# Substitutions in a minibinder against a Caudoviricetes tail accessory factor

Target, the tail accessory factor: MATLQKIVFVNFGLRKAGFSDDTMLSPPTPQQIQDALEDLDLYMREFHNDVKETPYIFAADLDAIDGSDDSGLDEKYLTAIGYQLAIRIIDDAQRDVPNGIAARAGRAMRALKTALWEPTDLKRRNDMPTGEGNKTWNPAGRFYYDGSDK

Starting binder, 79 residues: QKAIRKIKLKYKKKAKRVRKIFKKEKKKELKKNKGDKKDYRAWNRRWNKYENKALKRLKKRMKKKIKQAKKKEKKKKKS

In silico complex, binder last:
Amino acid sequence: MATLQKIVFVNFGLRKAGFSDDTMLSPPTPQQIQDALEDLDLYMREFHNDVKETPYIFAADLDAIDGSDDSGLDEKYLTAIGYQLAIRIIDDAQRDVPNGIAARAGRAMRALKTALWEPTDLKRRNDMPTGEGNKTWNPAGRFYYDGSDK
Amino acid sequence: QKAIRKIKLKYKKKAKRVRKIFKKEKKKELKKNKGDKKDYRAWNRRWNKYENKALKRLKKRMKKKIKQAKKKEKKKKKS
């Protein structure tokens, strides 16, 4: 029901990658936060293309992504998407992804897919051919944020 | 040199993935806008700019990592 800000997903990924404001971890730099926000938006576009449409709210421009922006996603997405960000953050730091992180990412993503789909959802090519389909993955927010009249 | 080559290879992979994402989105949008080419052309221009920004940001990340790798190599030669 309540949706999460984009920064919540980014902070999850940063913590799992070993970056936090905690004195025991390296603090994230502003560039790392911005890079993670960009990666979140791009990952969700890939997710929509390859997996399933979600209520995620895409930024109109990569320069316009702010951590306080509403993601459109509730808590059930947090662990799965957050671990996927963690993997990307670790890879960007030129580190090998620990087996534990990879395993948790896989389990969380499988759990998310189970929560979102019936077994046949992977074959949704025909149930999305309506003119309303592009509205679902790119809700009215894209047209509002693209500077189009509306 | 070996570290820099790895960084460049990772960038090439990420850039290819970004181009693939936007290529798929352009094809989906083209199919949905069969009868409205005016809106598709305006949309396509905005998407090309967005894609170019994403690729430029990835290239900037790559250059920063190469700079950091060269700094590490310089320290290694001093020791």
């Amino acid at each position: 029901m309540a949706t999460l800000q984009k920064i919540v997903f980014v902070n999850f990924g940063l913590r799992k990658a070993g970056f936090s404001d905690d004195t025991m971890l390296s603090p994230p730099t502003p560039q790392q936060i911005q890079d993670a926000l960009e990666d979140l938006d791009l990952y969700m576009r890939e997710f929509h293309n390859d997996v399933k449409e979600t209520p995620y709210i895409f930024a109109a421009d990569l320069d316009a992504i702010d951590g306080s922006d509403d993601s459109g996603l509730d808590e059930k997405y947090l662990t799965a998407i957050g671990y996927q960000l963690a993997i990307r953050i670790i890879d960007d730091a030129q580190r090998d992804v620990p087996n534990g992180i990879a395993a948790r990412a896989g389990r969380a993503m499988r759990a998310l897919k189970t929560a979102l789909w019936e077994p046949t959802d992977l074959k949704r090519r025909n149930d999305m051919p309506t003119g309303e389909g592009n509205k679902t993955w790119n809700p009215a927010g894209r047209f509002y944020y693209d500077g189009s009249d509306k | 040199q070996k570290a820099i080559r790895k960084i460049k290879l990772k960038y090439k992979k990420k850039a290819k993935r970004v181009r693939k994402i936007f290529k798929k989105e352009k094809k989906k949008e083209l199919k949905k806008n069969k009868g409205d080419k005016k809106d598709y052309r305006a949309w396509n221009r905005r998407w090309n700019k967005y894609e170019n920004k994403a690729l430029k940001r990835l290239k900037k990340r790559m250059k920063k990592k190469i700079k950091q790798a060269k700094k590490k190599e310089k320290k290694k030669k001093k020791s």

The target site is mostly helical. It includes the acidic Asp35, Glu38, Asp39, Glu46, Asp50, Asp61, Asp63, Asp91 and Asp92, the hydrophobic Leu42 and Leu62, and the polar Arg45, Asn49 and Gln94. The binder meets it with two helices.

Every structure and every change in binding described here is computed rather than measured. Each mutant is made from, and compared with, the baseline, meaning the best design so far. Substitutions are always in the binder.

## p.Lys10Arg

Is the p.Lys10Arg mutant a poorer binder than the starting design? No, it is predicted to be a better one, and it becomes the baseline.

On binder helix 1, Lys10 forms a salt bridge with target Asp91, rests against it and hydrogen-bonds to its backbone. Arg10 keeps the salt bridge but shifts its packing and hydrogen bonding to target Gln94. Arginine's broad guanidinium group can engage neighbouring residues at once, which may outweigh the lost contact between binder Phe22 and target Leu42.

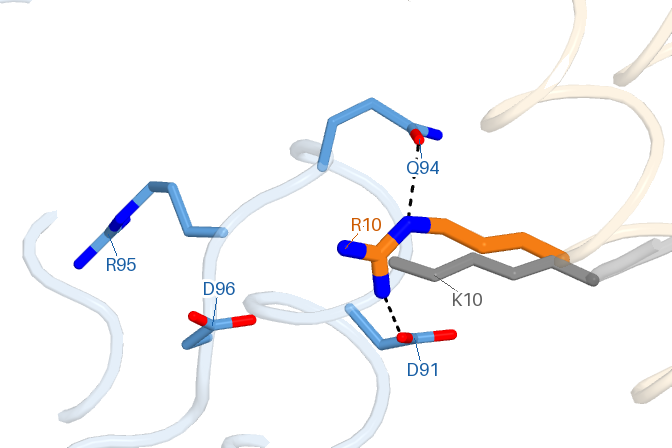
The p.Lys10Arg substitution, with the old side chain in gray, the new one in orange and target Asp91, Gln94, Arg95 and Asp96 in blue. Dashes in these pictures mark polar contacts in a single prediction; a bond that most other predictions lack is treated as absent in the text.

## p.Arg57Phe

If p.Arg57Phe is made, does binding suffer? Yes, predicted binding suffers greatly, and the baseline stands.

Arg57, on binder helix 2, lies against target Glu38 and Leu62 and forms salt bridges with target Glu38 and Asp63. The mutant cannot be placed reliably on the target. A likely reason is that an uncharged ring leaves those carboxylates without their partner.

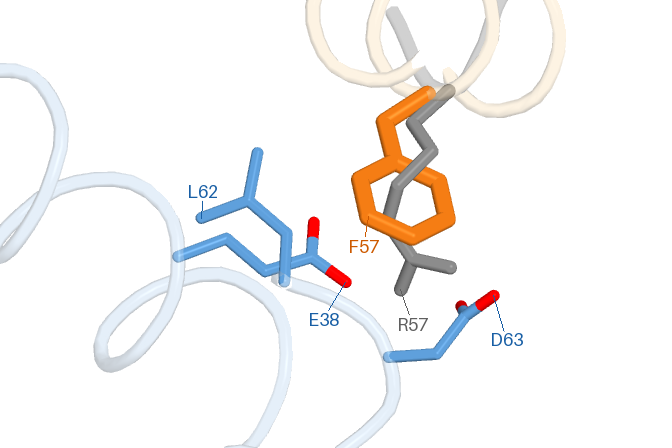
The p.Arg57Phe substitution beside target Glu38, Leu62 and Asp63.

## p.Arg17Leu

Does the p.Arg17Leu mutant outperform the baseline? No, it is predicted to underperform, and it is set aside.

Arg17, on binder helix 1, pairs with target Glu46 but also sits near the positive target Arg88. Leucine removes both the attraction and the possible repulsion. With no dependable model of the mutant complex, we can only infer that the salt bridge matters more.

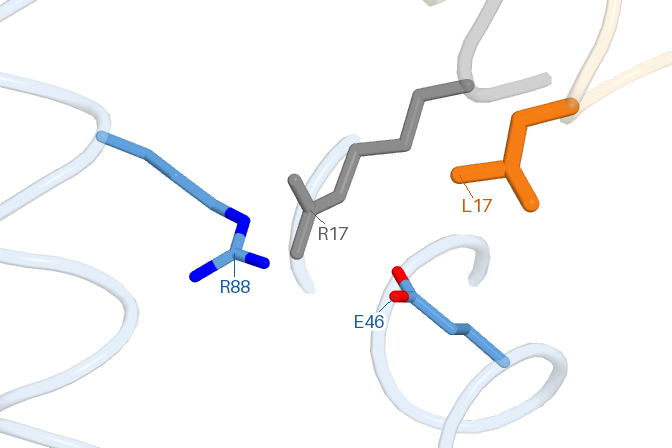
The p.Arg17Leu substitution with target Glu46 and Arg88.

## p.Tyr50Trp

Would you keep the p.Tyr50Trp mutant or drop it? Drop it; computed binding suffers.

On binder helix 2, tyrosine and tryptophan both rest against target Arg45 and Leu62, and binder Arg10 even gains a hydrogen bond to the backbone of target Asp91. These contacts do not explain the decline, though the larger ring may be harder to accommodate.

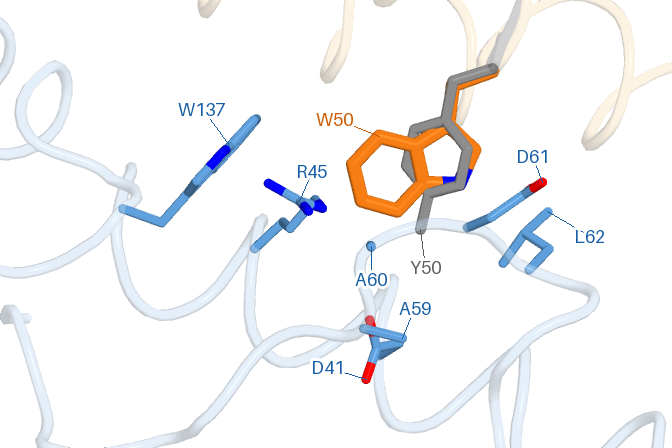
The p.Tyr50Trp substitution near target Asp41, Arg45 and Leu62, with the old binder laid onto the new pose.

## p.Glu25Val

What does p.Glu25Val do to binding? It weakens predicted binding, so glutamate stays.

Glu25, on binder helix 1, touches target Asn49, while the mutant's placement is uncertain. Valine is shorter, nonpolar and less comfortable in a helix, any of which could count against it beside this polar part of the target.

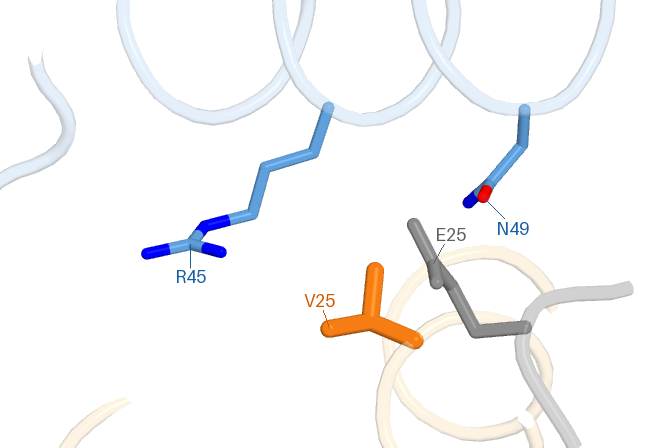
The p.Glu25Val substitution with target Arg45 and Asn49.

## p.Lys75Ala

True or false: p.Lys75Ala costs the binder some of its binding. False; predicted binding is about the same, and the baseline is unchanged.

Neither side chain at this position on binder helix 2 makes a lasting contact with the target, which probably explains the tolerance. Binder Lys65 loses its salt bridge to target Asp92 at no evident cost.

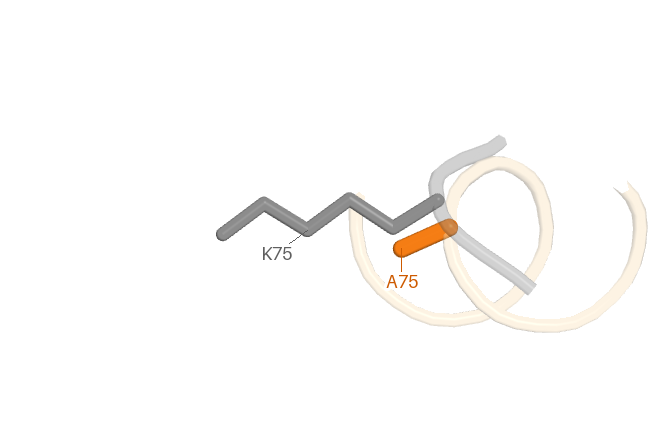
The p.Lys75Ala substitution, with no target residue close enough to draw.

## p.Ile7Gln, p.Ile21Leu, p.Arg61Lys and p.Lys65His

Is a mutant carrying p.Ile7Gln, p.Ile21Leu, p.Arg61Lys and p.Lys65His a poorer binder than the baseline? Yes, it is predicted to be poorer, and none of these is kept.

On binder helix 1, Gln7 only grazes target Gln94, where isoleucine packs. Binder Leu21 still meets target Arg45, Glu46 and Asn49, but its backbone no longer hydrogen-bonds to Asn49.

On binder helix 2, Arg61 bridges target Asp35, Glu38, Asp39 and Asp92, whereas lysine reaches only Asp92. Binder His65 keeps the hydrogen bond to the backbone of target Asp92 but trades the salt bridge for contact with target Gln94. Other contacts come and go. The shrunken network at binder position 61 is a plausible cause, but no substitution is tested alone.

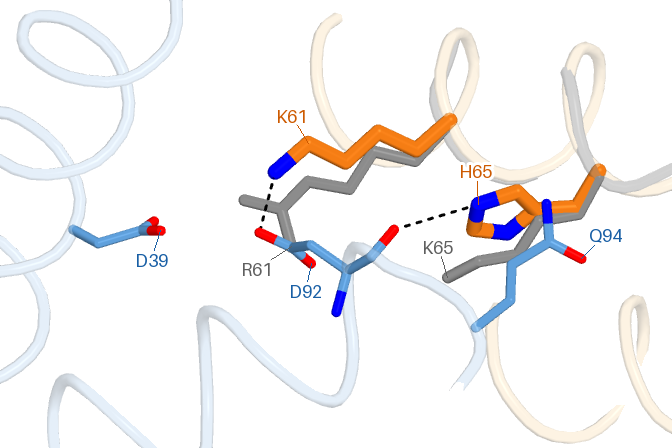
The p.Arg61Lys and p.Lys65His substitutions with target Asp39, Asp92 and Gln94, the old binder laid onto the new pose.

## p.Lys6Arg

If p.Lys6Arg is made, does binding suffer? No, it is expected to hold steady, and the baseline keeps its lysine.

Lys6, on binder helix 1, just brushes target Gln94, while arginine forms a salt bridge with target Asp96. The new pairing brings no clear gain, perhaps because water competes well for charges at the edge of an interface.

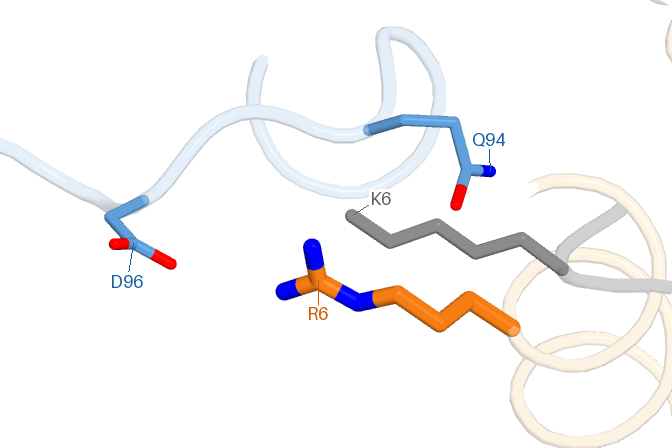
The p.Lys6Arg substitution beside target Gln94 and Asp96.

## p.Lys24Arg

Does the p.Lys24Arg mutant outperform the baseline? No, it underperforms in the prediction and is discarded.

Lys24, on binder helix 1, leans on target Asn49 and pairs with target Asp50. Arginine preserves the charge, yet the mutant settles into no trustworthy binding position. Its bulkier tip may fit this spot less well.

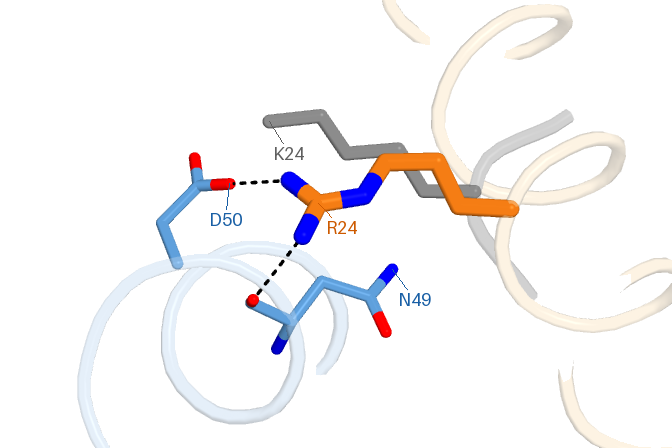
The p.Lys24Arg substitution with target Asn49 and Asp50.

## p.Arg17Phe

Would you keep the p.Arg17Phe mutant or drop it? Drop it; modelled binding falls sharply.

Like leucine, phenylalanine cannot replace the salt bridge from binder Arg17 to target Glu46, and the mutant complex is again uncertain. A rigid ring beside target Glu46 and Arg88 may add crowding to the loss of charge, which would account for the steeper fall.

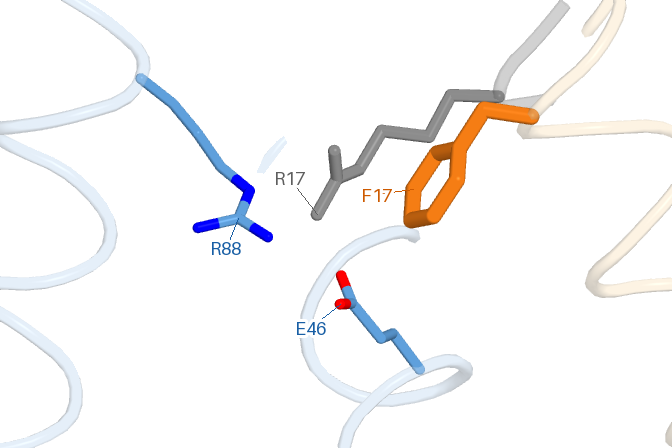
The p.Arg17Phe substitution near target Glu46 and Arg88.

## p.Ile21Asn, p.Lys24Asn, p.Arg61Leu and p.Lys65Arg

What do p.Ile21Asn, p.Lys24Asn, p.Arg61Leu and p.Lys65Arg together do to binding? They are predicted to weaken it, so the baseline stays.

The mutant's contacts cannot be assigned with confidence. It gives up the isoleucine that packs against target Arg45 and Glu46, the charge facing target Asp50, and the charge serving the acidic cluster around target Asp35. Binder position 65, the partner of target Asp92, stays positive. Lost charge pairing probably contributes, but the effects cannot be separated.

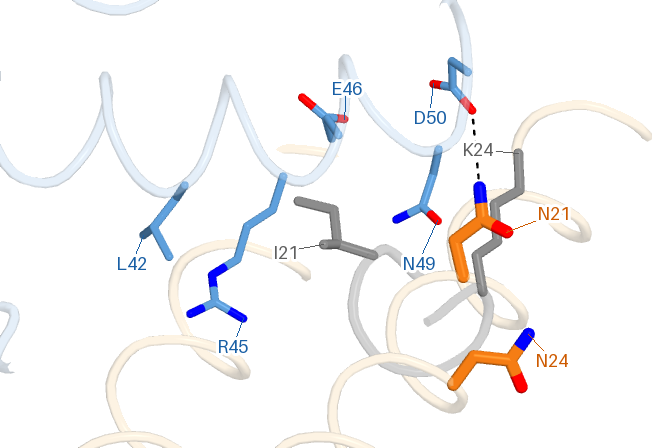
The p.Ile21Asn and p.Lys24Asn substitutions with target Leu42, Arg45, Glu46, Asn49 and Asp50.

## p.Tyr50Val

True or false: p.Tyr50Val costs the binder some of its binding. False; it gains predicted binding, and the mutant becomes the baseline.

Valine keeps tyrosine's contact with target Leu62 and gives up the one with target Arg45. Binder Phe22 now packs against target Leu42 and Arg45. Binder Arg10 moves its hydrogen bond from target Gln94 to the backbone of target Asp91, and binder Arg57 leaves target Leu62. Since tryptophan does worse and valine better, a smaller side chain may let neighbouring residues settle against the target.

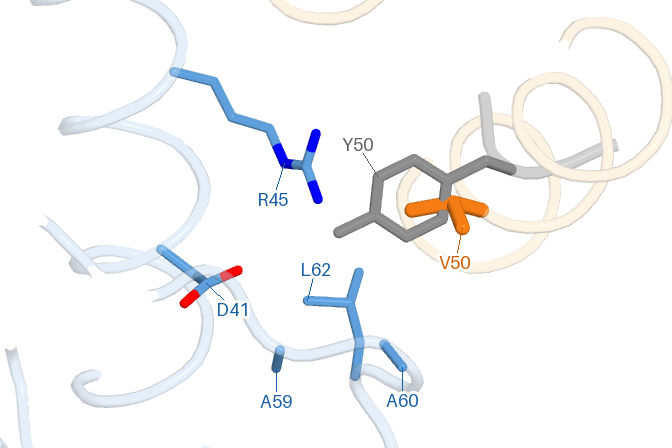
The p.Tyr50Val substitution near target Asp41, Arg45 and Leu62.

## p.Lys28Gln

Is the p.Lys28Gln mutant a poorer binder than the baseline? Yes, it is computed to be poorer, and lysine stays.

Lys28, on binder helix 1, hydrogen-bonds to the backbone of target His48 and Asn49. Glutamine hardly reaches Asn49, and binder Lys53 also stops packing against target Asp63. Lysine's length and charged amine seem better suited to these backbone carbonyls.

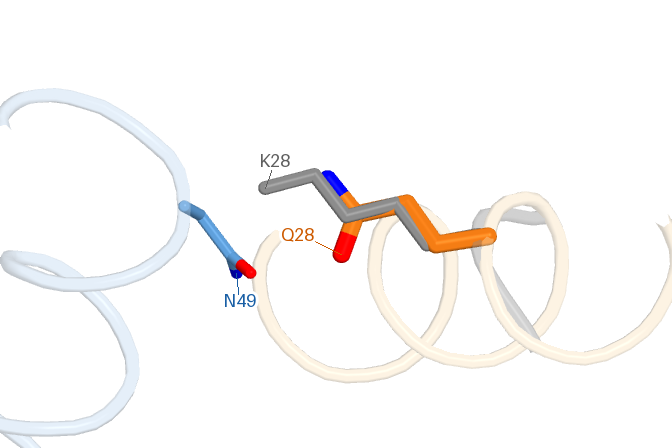
The p.Lys28Gln substitution beside target Asn49, with the old binder laid onto the new pose.

## p.Lys64Arg

If p.Lys64Arg is made, does binding suffer? No, predicted binding improves, and the substitution joins the baseline.

Lys64, on binder helix 2, only skims target Gln31. Arginine packs against it and adds a salt bridge to target Asp35, probably thanks to its longer reach. Binder Lys28 and Arg57 gain packing against target Asn49 and Asp63 respectively, while binder Trp47 loses contact with target Arg45.

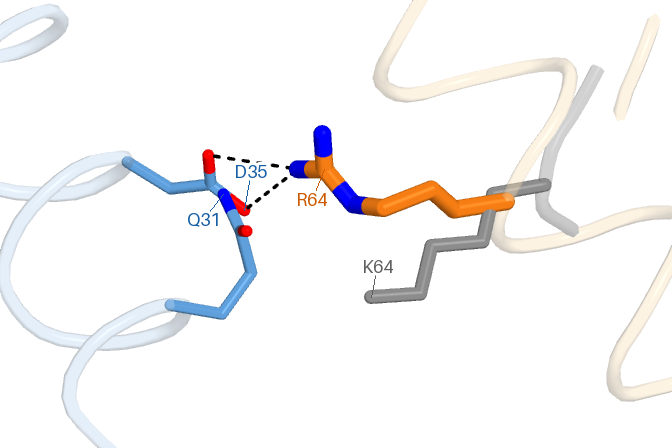
The p.Lys64Arg substitution with target Gln31 and Asp35.

## p.Lys14Met, p.Arg57Tyr, p.Arg61Tyr and p.Lys65Leu

Does a mutant with p.Lys14Met, p.Arg57Tyr, p.Arg61Tyr and p.Lys65Leu outperform the baseline? No, it is predicted to fall far behind, and it is dropped.

In the baseline, binder Lys14 pairs with target Asp91 and Asp92, binder Arg57 and Arg61 engage the acids around target Glu38, and binder Lys65 touches target Asp92. Every replacement is uncharged, and no convincing complex emerges. Removing so much positive charge opposite an acidic surface is the likely cause, though each substitution's share is unknown.

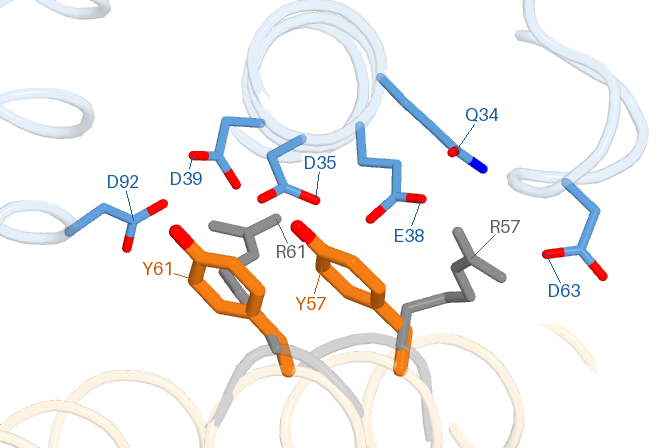
The p.Arg57Tyr and p.Arg61Tyr substitutions near target Asp35, Glu38, Asp39, Asp63 and Asp92, with the mutant laid onto the earlier design's pose.

## p.Arg10Pro, p.Glu25Arg, p.Arg57Gly and p.Arg61Ile

Would you keep or drop a mutant combining p.Arg10Pro, p.Glu25Arg, p.Arg57Gly and p.Arg61Ile? Drop it; predicted binding suffers severely.

The mutant lacks arginines that pair with target Asp91, Asp63 and the cluster around Glu38. Binder Glu25, which by now forms a salt bridge with target Arg45, has its charge reversed. Proline and glycine also tend to destabilize helices. Any of these could contribute, and the complex is too uncertain to tell which.

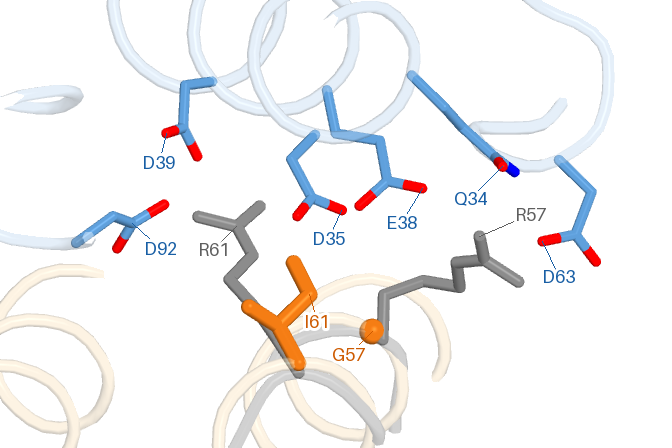
The p.Arg61Ile and p.Arg57Gly substitutions near target Asp35, Glu38, Asp39, Asp63 and Asp92, with the mutant laid onto the earlier design's pose.

## p.Lys13Arg, p.Asp39Gly, p.Trp47Leu and p.Ala54Met

What do p.Lys13Arg, p.Asp39Gly, p.Trp47Leu and p.Ala54Met together do to binding? They strengthen predicted binding, and all are carried forward.

Binder positions 13 and 39 have no persistent target contact before or after. Binder Leu47 faintly touches target Arg45, where tryptophan has no stable contact. On binder helix 2, Ala54 meets only target Leu42, whereas methionine spans target Glu38, Leu42 and Leu62. Binder Val18 and Ile21 also close onto target Leu42, and binder Lys53 onto target Leu62. Fuller coverage of this hydrophobic patch is a reasonable explanation, but the credit belongs to the set.

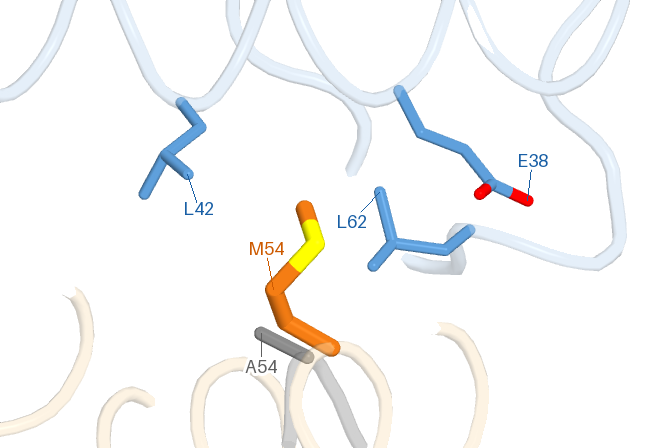
The p.Ala54Met substitution with target Glu38, Leu42 and Leu62.

## The final design

The best design overall is this last mutant: QKAIRKIKLRYKRKAKRVRKIFKKEKKKELKKNKGDKKGYRAWNRRLNKVENKMLKRLKKRMKRKIKQAKKKEKKKKKS

It carries p.Lys10Arg, p.Lys13Arg, p.Asp39Gly, p.Trp47Leu, p.Tyr50Val, p.Ala54Met and p.Lys64Arg. It is predicted to bind far better than the starting design, and its interface is modelled with confidence.

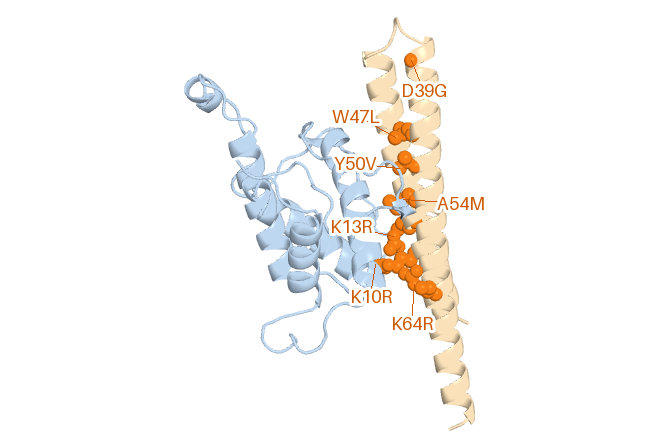
The whole final complex, with the target in pale blue, the binder in pale orange and side chains that differ from the start as orange spheres.

## What this target wants from a binder

The predictions favor positive side chains facing the target's acids. On binder helix 2, Lys53, Arg57, Arg61, Arg64 and Lys65 together cover target Asp35, Glu38, Asp39, Asp61, Asp63 and Asp92. On binder helix 1, Arg10, Lys14, Arg17, Lys24 and Lys32 pair with target Asp91, Asp92, Glu46, Asp50 and Glu53 respectively. Arginine beats lysine at binder positions 10 and 64, ties at 6 and loses at 24. Lysine also suits binder position 28, which reaches the target backbone, while glutamate suits position 25, opposite target Arg45.

Around target Leu42 and Leu62, the predictions favor nonpolar packing, with a compact valine at binder position 50. Binder Val18, Ile21 and Met54 cover this patch in the final model, although their individual contributions are untested.

They argue against hydrophobic replacements for binder Arg17 and Arg57, a larger ring at position 50, valine at 25 and glutamine at 28. Every combination that replaces binder Arg61 also fares worse, so the cautious choice is to keep that arginine among the target's carboxylates.